# Side-chain swaps in a minibinder against a clostridial (2Fe-2S)-binding protein

The target was a (2Fe-2S)-binding protein from Clostridia.

Target sequence: MSSCCSSQENVSKVCPVCGREGQIVKSITVKNLVIEEEVKRVEERDYYICFNPECEVVYFDNEGEIFNQQQIKVPIWYKKGADPKYICYCARVTEDEIIDAVTNGAKDIKSVMEMTGAMKEGKCLINNPTGKCCHQEVKKVIDKALESI

Starting binder sequence: QELFESPLFKFLLQFFYSEEDFFEFFSEEDIDDKFLKNILNDEQYEEYKDEIEEFIEYIKKRRQQ

Predicted complex (target, then binder):
């Protein structure tokens, strides 16, 4: 029993290519984001996202199966060379679009939502590569942009 | 801390890394019915409609503490 370690929920498996610990992702997210010809490879099991910007692996499972960037429908924002750099995937809002909203007076997430459409669909479970709300990433971009003005 | 057990709360929590992350976000944002309509699609809004007023009231009450 791993009762002394509360971070186990966050990371439980390592990427078979780069060796970094992944973050758990629901199979429905993986299934929605892989290209059509790969959909049948997605099983009803836990997957993990590889956060290493230098690694070609995006998703992996505990059976050694991987999905690389070429097998994913969209650029993964933290991977090297991602273009466009999406921050909100459900609305396809980019980093540059959020910066533009801040330049035009937005200073919080609510204002950015109104100006860009970010976070308006509630489909982050299946559209965001992590299956999580993009709010932390949006806030980071807002904060960085505010420092520039 | 006693968790809010509503289906709406459980649905929204899926999008956050933890309960702490969830409450940090909602403590910083002015949450109302319009905000939830922007987050939820039409089907989800209708599904959770009865819980939305109670959820908003809970969040506002928590922010005042």
């Amino acid at each position: 029993m791993s009762s002394c370690c509360s971070s186990q929920e966050n990371v439980s498996k390592v990427c078979p290519v780069c060796g970094r610990e992944g973050q758990i992702v629901k199979s429905i997210t993986v299934k929605n984001l892989v290209i059509e010809e790969e959909v049948k490879r997605v099983e009803e099991r836990d997957y993990y996202i590889c956060f290493n910007p230098e690694c070609e692996v995006v998703y992996f499972d505990n059976e050694g199966e991987i999905f690389n960037q070429q097998q994913i429908k969209v650029p993964i924002w933290y991977k090297k060379g991602a273009d466009p750099k999406y921050i909100c995937y459900c609305a396809r809002v980019t980093e540059d679009e959020i910066i533009d909203a801040v330049t035009n007076g937005a200073k919080d997430i609510k204002s950015v939502m109104e100006m860009t459409g970010a976070m308006k669909e509630g489909k982050c479970l299946i559209n965001n590569p992590t299956g999580k709300c993009c709010h932390q990433e949006v806030k980071k971009v807002i904060d960085k942009a505010l420092e520039s003005i | 801390q006693e968790l809010f057990e509503s289906p709406l709360f459980k649905f929204l929590l899926q999008f956050f890394y933890s309960e702490e992350d969830f409450f940090e976000f909602f403590s910083e944002e002015d949450i109302d019915d319009k905000f939830l309509k922007n987050i939820l699609n039409d089907e989800q809004y209708e599904e959770y409609k009865d819980e939305i007023e109670e959820f908003i009231e809970y969040i506002k009450k928590r922010r005042q503490q």

All the structures and binding effects here came from computation, not from experiment.

## F16L, D30S and D32N

We began with three loop swaps in the binder: F16L, D30S and D32N. The starting design had no reliable pose, so we could not say what the old residues touched. Predicted binding was weaker. The mutant could not be placed confidently either, leaving no contacts to explain the drop.

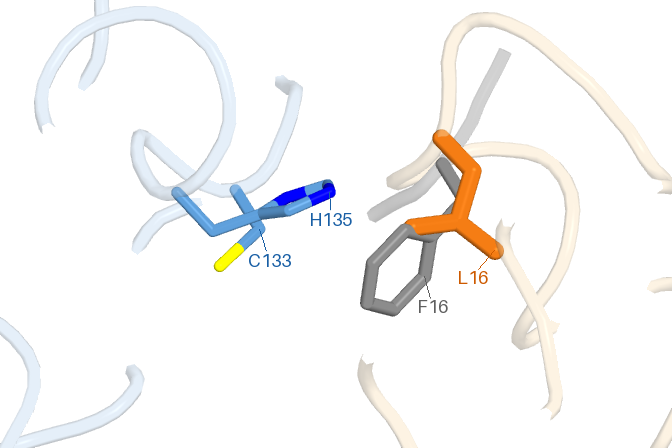
F16L near target C133 and H135, with the old side chain gray, the new one orange and target residues blue. Only one of the repeated predictions is pictured each time, with dashes for its possible hydrogen bonds; some don't hold up in repeat predictions, and the text doesn't count them.

## Q1N, F15M and Y17D

Next came F15M in the binder's first helix, with Q1N and Y17D in loops, again with no known contacts to go on. These swaps were expected to hurt. The pose remained uncertain, and the starting sequence stayed the working design.

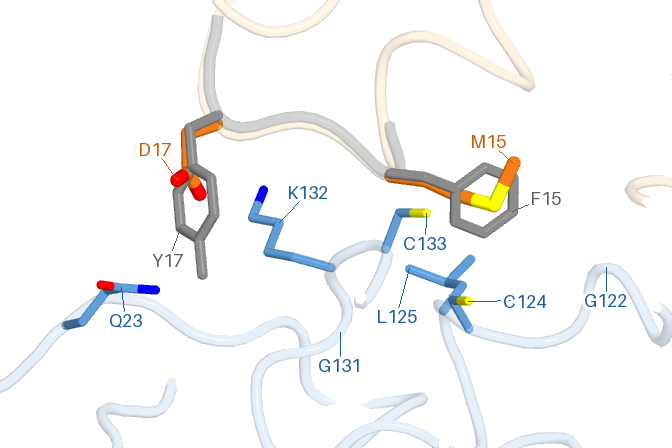
F15M and Y17D near target Q23, C124, L125, K132 and C133.

## F15M, I39W and R62E

F15M appeared again, now with I39W in the third helix and R62E in the fourth. None of the old residues had an established partner. Predicted affinity rose sharply, and this mutant became the working design.

Now we had a credible pose. Binder M15 lay against target G122, C124 and L125, with a backbone hydrogen bond to C133. Binder W39 covered target K120, E121 and G122 and hydrogen-bonded to the backbone of M119 and G122. E62 made no lasting contact. Tryptophan offers a broad face and a hydrogen-bond donor, which plausibly suited this exposed loop. Methionine had not sufficed in the previous mutant, so the combination may have mattered.

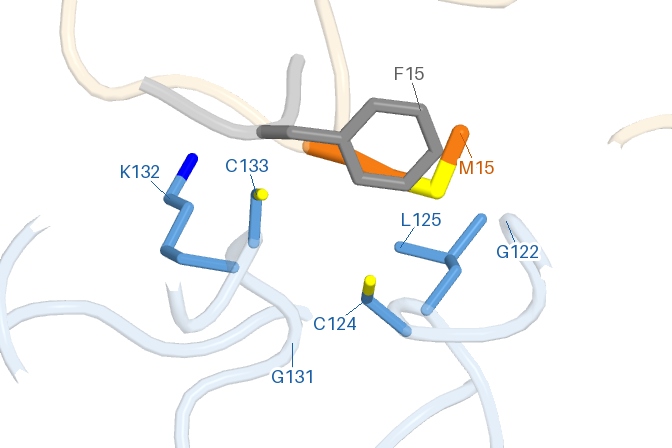
F15M beside target G122, C124, L125 and C133.

## E29I and D30Y

E29I and D30Y changed neighbouring acids in a binder loop. E29 had only grazed target I109, K110 and M113, while D30 had formed a salt bridge with K110. By the model, the mutant was more likely to bind, and both swaps were carried forward.

Binder I29 settled against target M113, as did binder F25, while Y30 found no stable partner. A greasy side chain suits methionine better than a carboxylate does, and that may have outweighed the lost salt bridge.

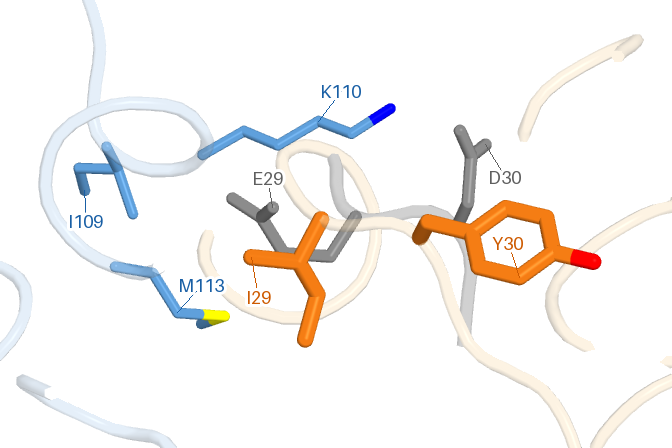
E29I and D30Y beside target I109, K110 and M113.

## M15A and N38T

The swaps here were M15A and N38T. Binder M15 had nestled against target G122, C124 and L125, and binder N38 had just brushed K120 and E121. Predicted binding was much weaker.

A15 kept only the backbone bond to target C133. T38 picked up contacts with target E121, G122 and K123, but binder F25 and F35 left M113, and W39 lost its bond to M119. Alanine was probably too short to fill methionine's place, though threonine may also have shifted the fit.

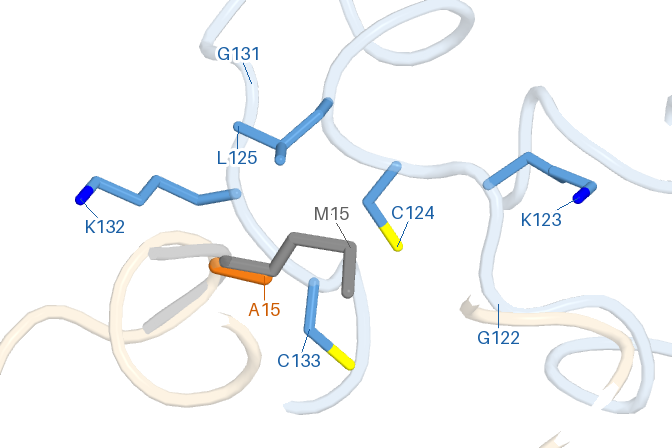
M15A beside target G122, C124, L125 and C133.

## F25L, Y30M and F35H

This mutant combined F25L, Y30M and F35H. From the binder's second helix, F25 had reached target M113, M119, C133 and H135. F35 had also rested on M113, and Y30 had been free. The swaps were predicted to impair binding.

L25 retained only target H135, H35 hardly reached M113 or K120, and M30 stayed free. Binder I29 and N38 gained contacts, but W39 loosened and E24 lost its salt bridge to target K139. A smaller side chain and a more polar one likely covered the target's methionines less well.

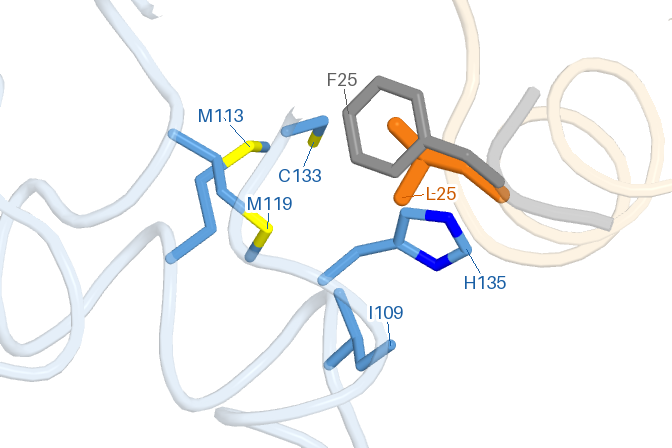
F25L among target M113, M119, C133 and H135.

## Q14F and E24R

We then had Q14F and E24R. Binder Q14 had leaned on target K26 and bonded through its backbone to K132. Binder E24 had touched target H135, hydrogen-bonded to Q136 and paired with K139. Predicted affinity fell steeply.

F14 kept the old contacts and added target L125, but R24 held only H135. Despite small gains elsewhere, binder F16 and Y17 lost their hydrogen bonds to the target. Placing a positive charge near target K139 was a plausible cause, although it was never tested alone.

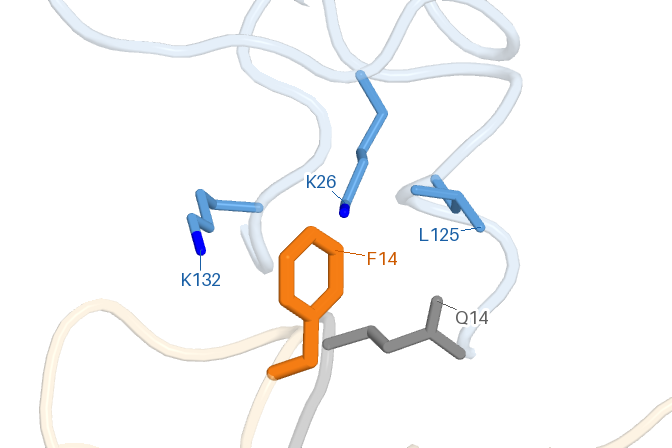
Q14F beside target K26, L125 and K132.

## F16N, F25V and E28D

F16N, F25V and E28D each shortened a binder side chain. F16 had lain against target C133 and H135, F25 had spanned those residues and M113 and M119, and E28 had paired with K139. The mutant was far less likely to bind, by the model.

It had no dependable pose. Removing both rings from the same patch probably stripped away central packing, but we had no new contacts to confirm that.

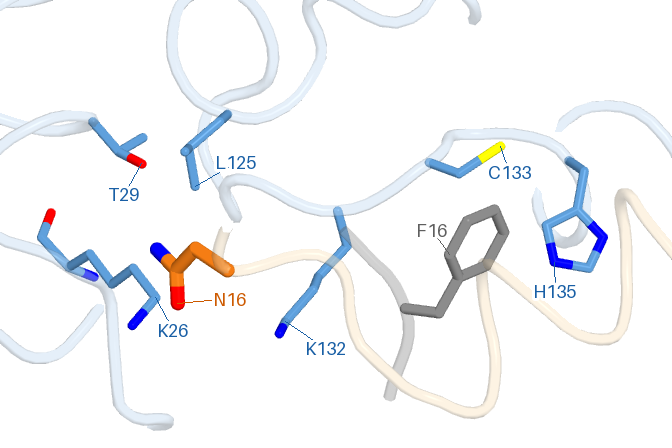
F16N, overlaid on the earlier design's pose, near target L125, K132, C133 and H135.

## M15F, D21W and E28K

Next were M15F, D21W and E28K. Binder M15 had occupied the site by target C124 and L125, D21 had hydrogen-bonded to H135 and Q136, and E28 had paired with K139. Together they were expected to hurt badly.

The model could no longer place the binder reliably. Tryptophan could not accept hydrogen bonds as aspartate had, and lysine might have repelled target K139. The share due to F15 was unknown.

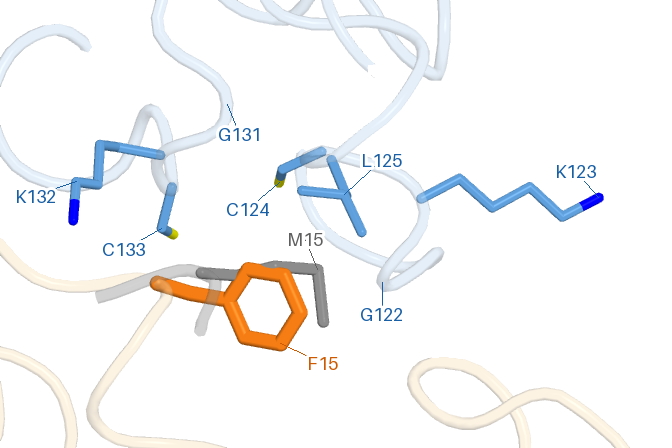
M15F near target G122, C124, L125 and C133.

## D21Q, F25H and E28R

D21Q, F25H and E28R all fell in the binder's second helix. The old residues had supplied, respectively, hydrogen bonds to target H135 and Q136, packing around M113 and M119, and a salt bridge to K139. Predicted binding was far weaker.

Again no convincing pose emerged. The helix had become more positive beside a target lysine and more polar beside the methionines, and either change could have been costly.

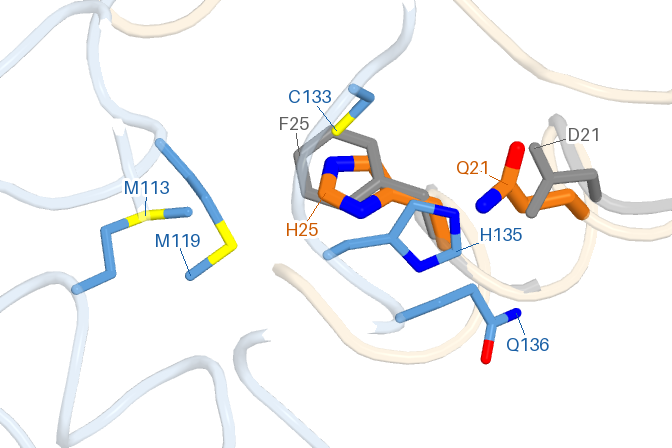
F25H and D21Q, overlaid on the earlier design's pose, near target M113, M119, H135 and Q136.

## F16H, Y17S and I29V

Three binder loop positions changed in F16H, Y17S and I29V. F16 had contacted target K132, C133 and H135. Y17 had lain against Q23 and K132, hydrogen-bonding to Q23, and I29 had touched M113. Predicted affinity dropped a long way.

H16 kept only target C133, S17 scarcely reached K132, and V29 stayed on M113. Binder E28 gained a bond to target H135, but M15 and F25 each lost some packing. The two large aromatic side chains seemed the likeliest losses.

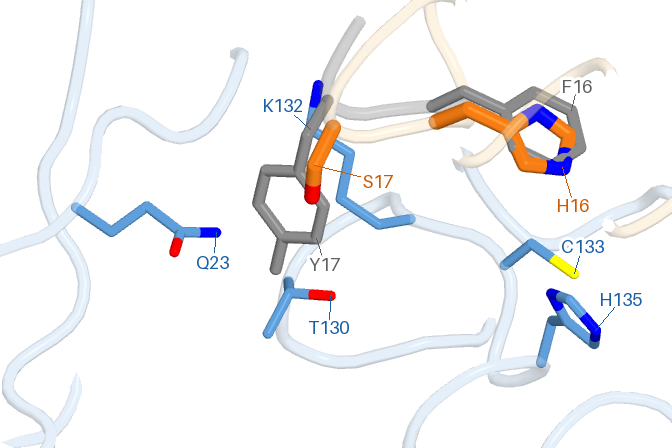
F16H and Y17S beside target Q23, K132, C133 and H135.

## Y30D, L36M and N41G

Y30D, L36M and N41G replaced binder residues that had no consistent contact with the target. These swaps were predicted to improve binding, and the mutant became the working design.

Binder D30 recovered its salt bridge with target K110, now with I29 beside it. M36 stayed free, G41 skimmed target K123, and binder N38 gained a hydrogen bond to the backbone of K120. The restored charge pair was the simplest explanation, though its companions may have contributed.

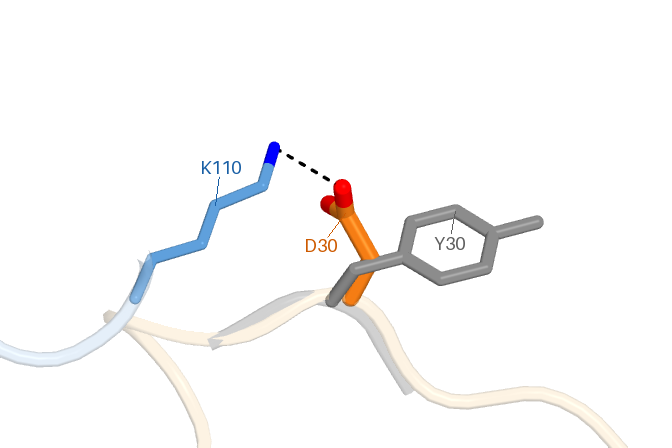
Y30D beside target K110.

## K37H, Q44N and E57D

K37H lay in the binder's third helix, and Q44N and E57D in its fourth. None of the old residues had engaged the target. Predicted binding was essentially unchanged, so the working design stood. The new residues made no lasting contacts either, which probably explained the indifference.

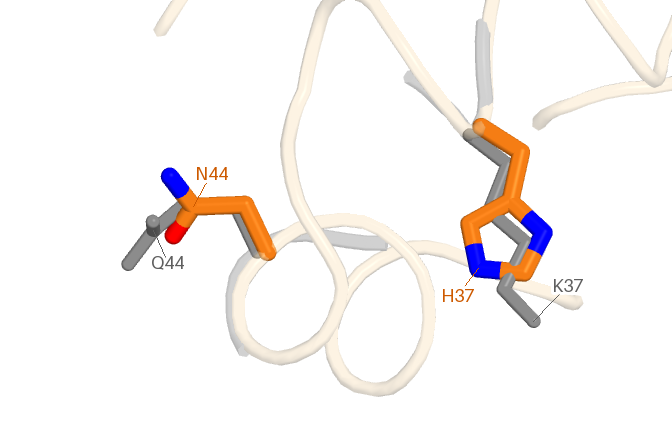
Q44N and K37H, with no target residue close enough to draw.

## I29L, D30T and F35R

Then came I29L, D30T and F35R. Binder I29 and F35 had both rested on target M113, while D30 had paired with K110. The model made this mutant much less likely to bind.

L29 still reached target M113, but T30 and R35 only grazed their partners. Binder F25 slipped off M113, and Y17 left target Q23. Giving up the salt bridge while putting a charge beside methionine probably unsettled the wider interface.

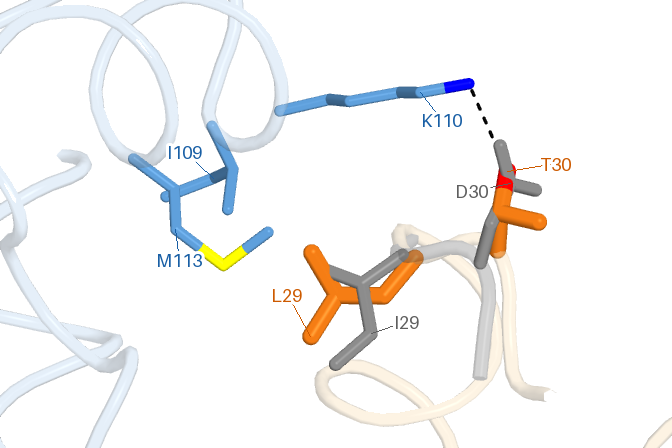
I29L and D30T beside target I109, K110 and M113.

## D42P and Q44N

D42P and Q44N sat early in the binder's fourth helix, where neither old residue had held the target. Predicted affinity stayed about level, and the swaps were not kept. Neither replacement gained a partner. Proline is often tolerated at the start of a helix, which may be why it cost so little.

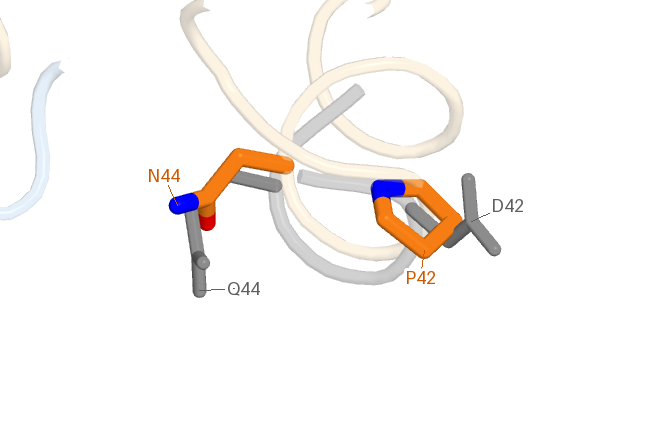
Q44N and D42P, with no target residue near enough to show.

## Y17L and L40M

This mutant paired Y17L with L40M. Binder Y17 had touched target Q23 and K132, with a hydrogen bond to Q23, while L40 had merely brushed K123. The pair was expected to hurt.

L17 kept target K132 but lost Q23, M40 had no stable contact, and binder M15 drew away from G122. Leucine lacks tyrosine's reach and hydroxyl, a likely reason that, like serine, it missed Q23.

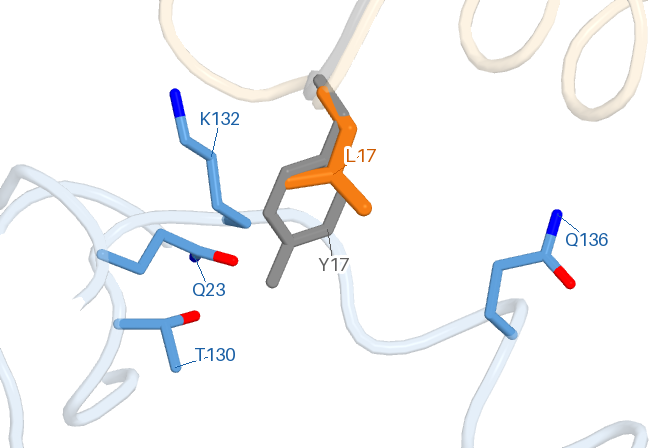
Y17L beside target Q23 and K132.

## M15Y, E24T and W39Y

Here we had M15Y, E24T and W39Y. Binder M15 had contacted target G122, C124, L125 and C133, E24 now touched only H135, and W39 had covered the stretch from M119 to G122. Predicted binding hardly moved, and the working design remained.

Y15 gave up target C124 but hydrogen-bonded to the backbone of G122, and T24 kept H135. Y39 held E121 and G122 while losing M119 and K120, and binder Q14 left target K26. Gains and losses may have balanced. Evidently a ring could fit at binder position 15.

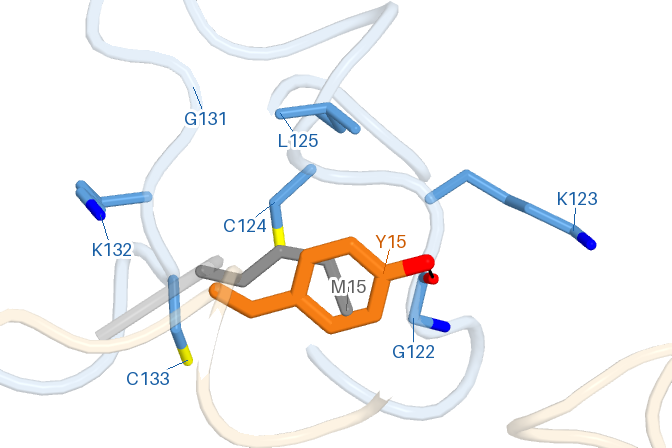
M15Y beside target G122, C124, L125 and C133.

## What this target wants from a binder

The best design carried F15M, E29I, L36M, I39W, N41G and R62E, with D30 back in place. It had a confident pose and far stronger predicted binding than the start.

Final binder sequence: QELFESPLFKFLLQMFYSEEDFFEFFSEIDIDDKFMKNWLGDEQYEEYKDEIEEFIEYIKKERQQ

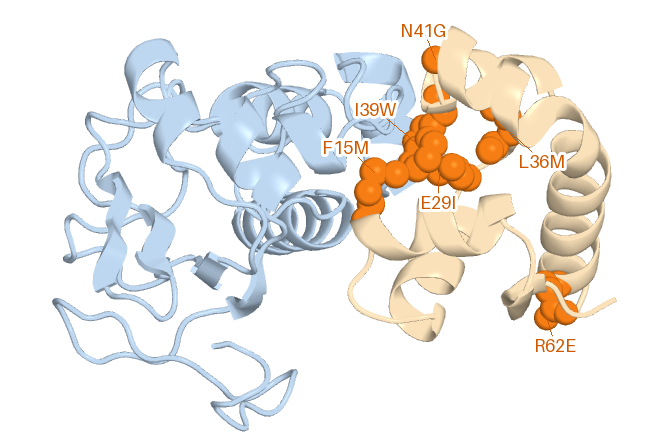
The final complex, with the target pale blue, the binder pale orange and side chains that differ from the start as orange spheres.

Because the swaps came in groups, each preference was an inference. The predictions favored a hydrophobic centre: binder F16 and F25 against target C133 and H135, and binder F25, I29 and F35 around target M113. They also favored large side chains on the target loop from M119 to L125, with methionine at binder position 15 and tryptophan at 39. Tyrosines at both were tolerated in one combination.

Around that centre, the predictions favored binder Y17 reaching target Q23, D21 hydrogen-bonding to H135 and Q136, and D30 pairing with K110. Backbone bonds tied binder positions 14 to 16 to target K132 and C133, while binder 37, 42, 44 and 57 accepted the changes tried.

The swaps to avoid, by the model, were those that trimmed the central side chains or made them polar, removed tyrosine's reach at binder 17, or put a positive charge at binder 24 or 28, near target K139.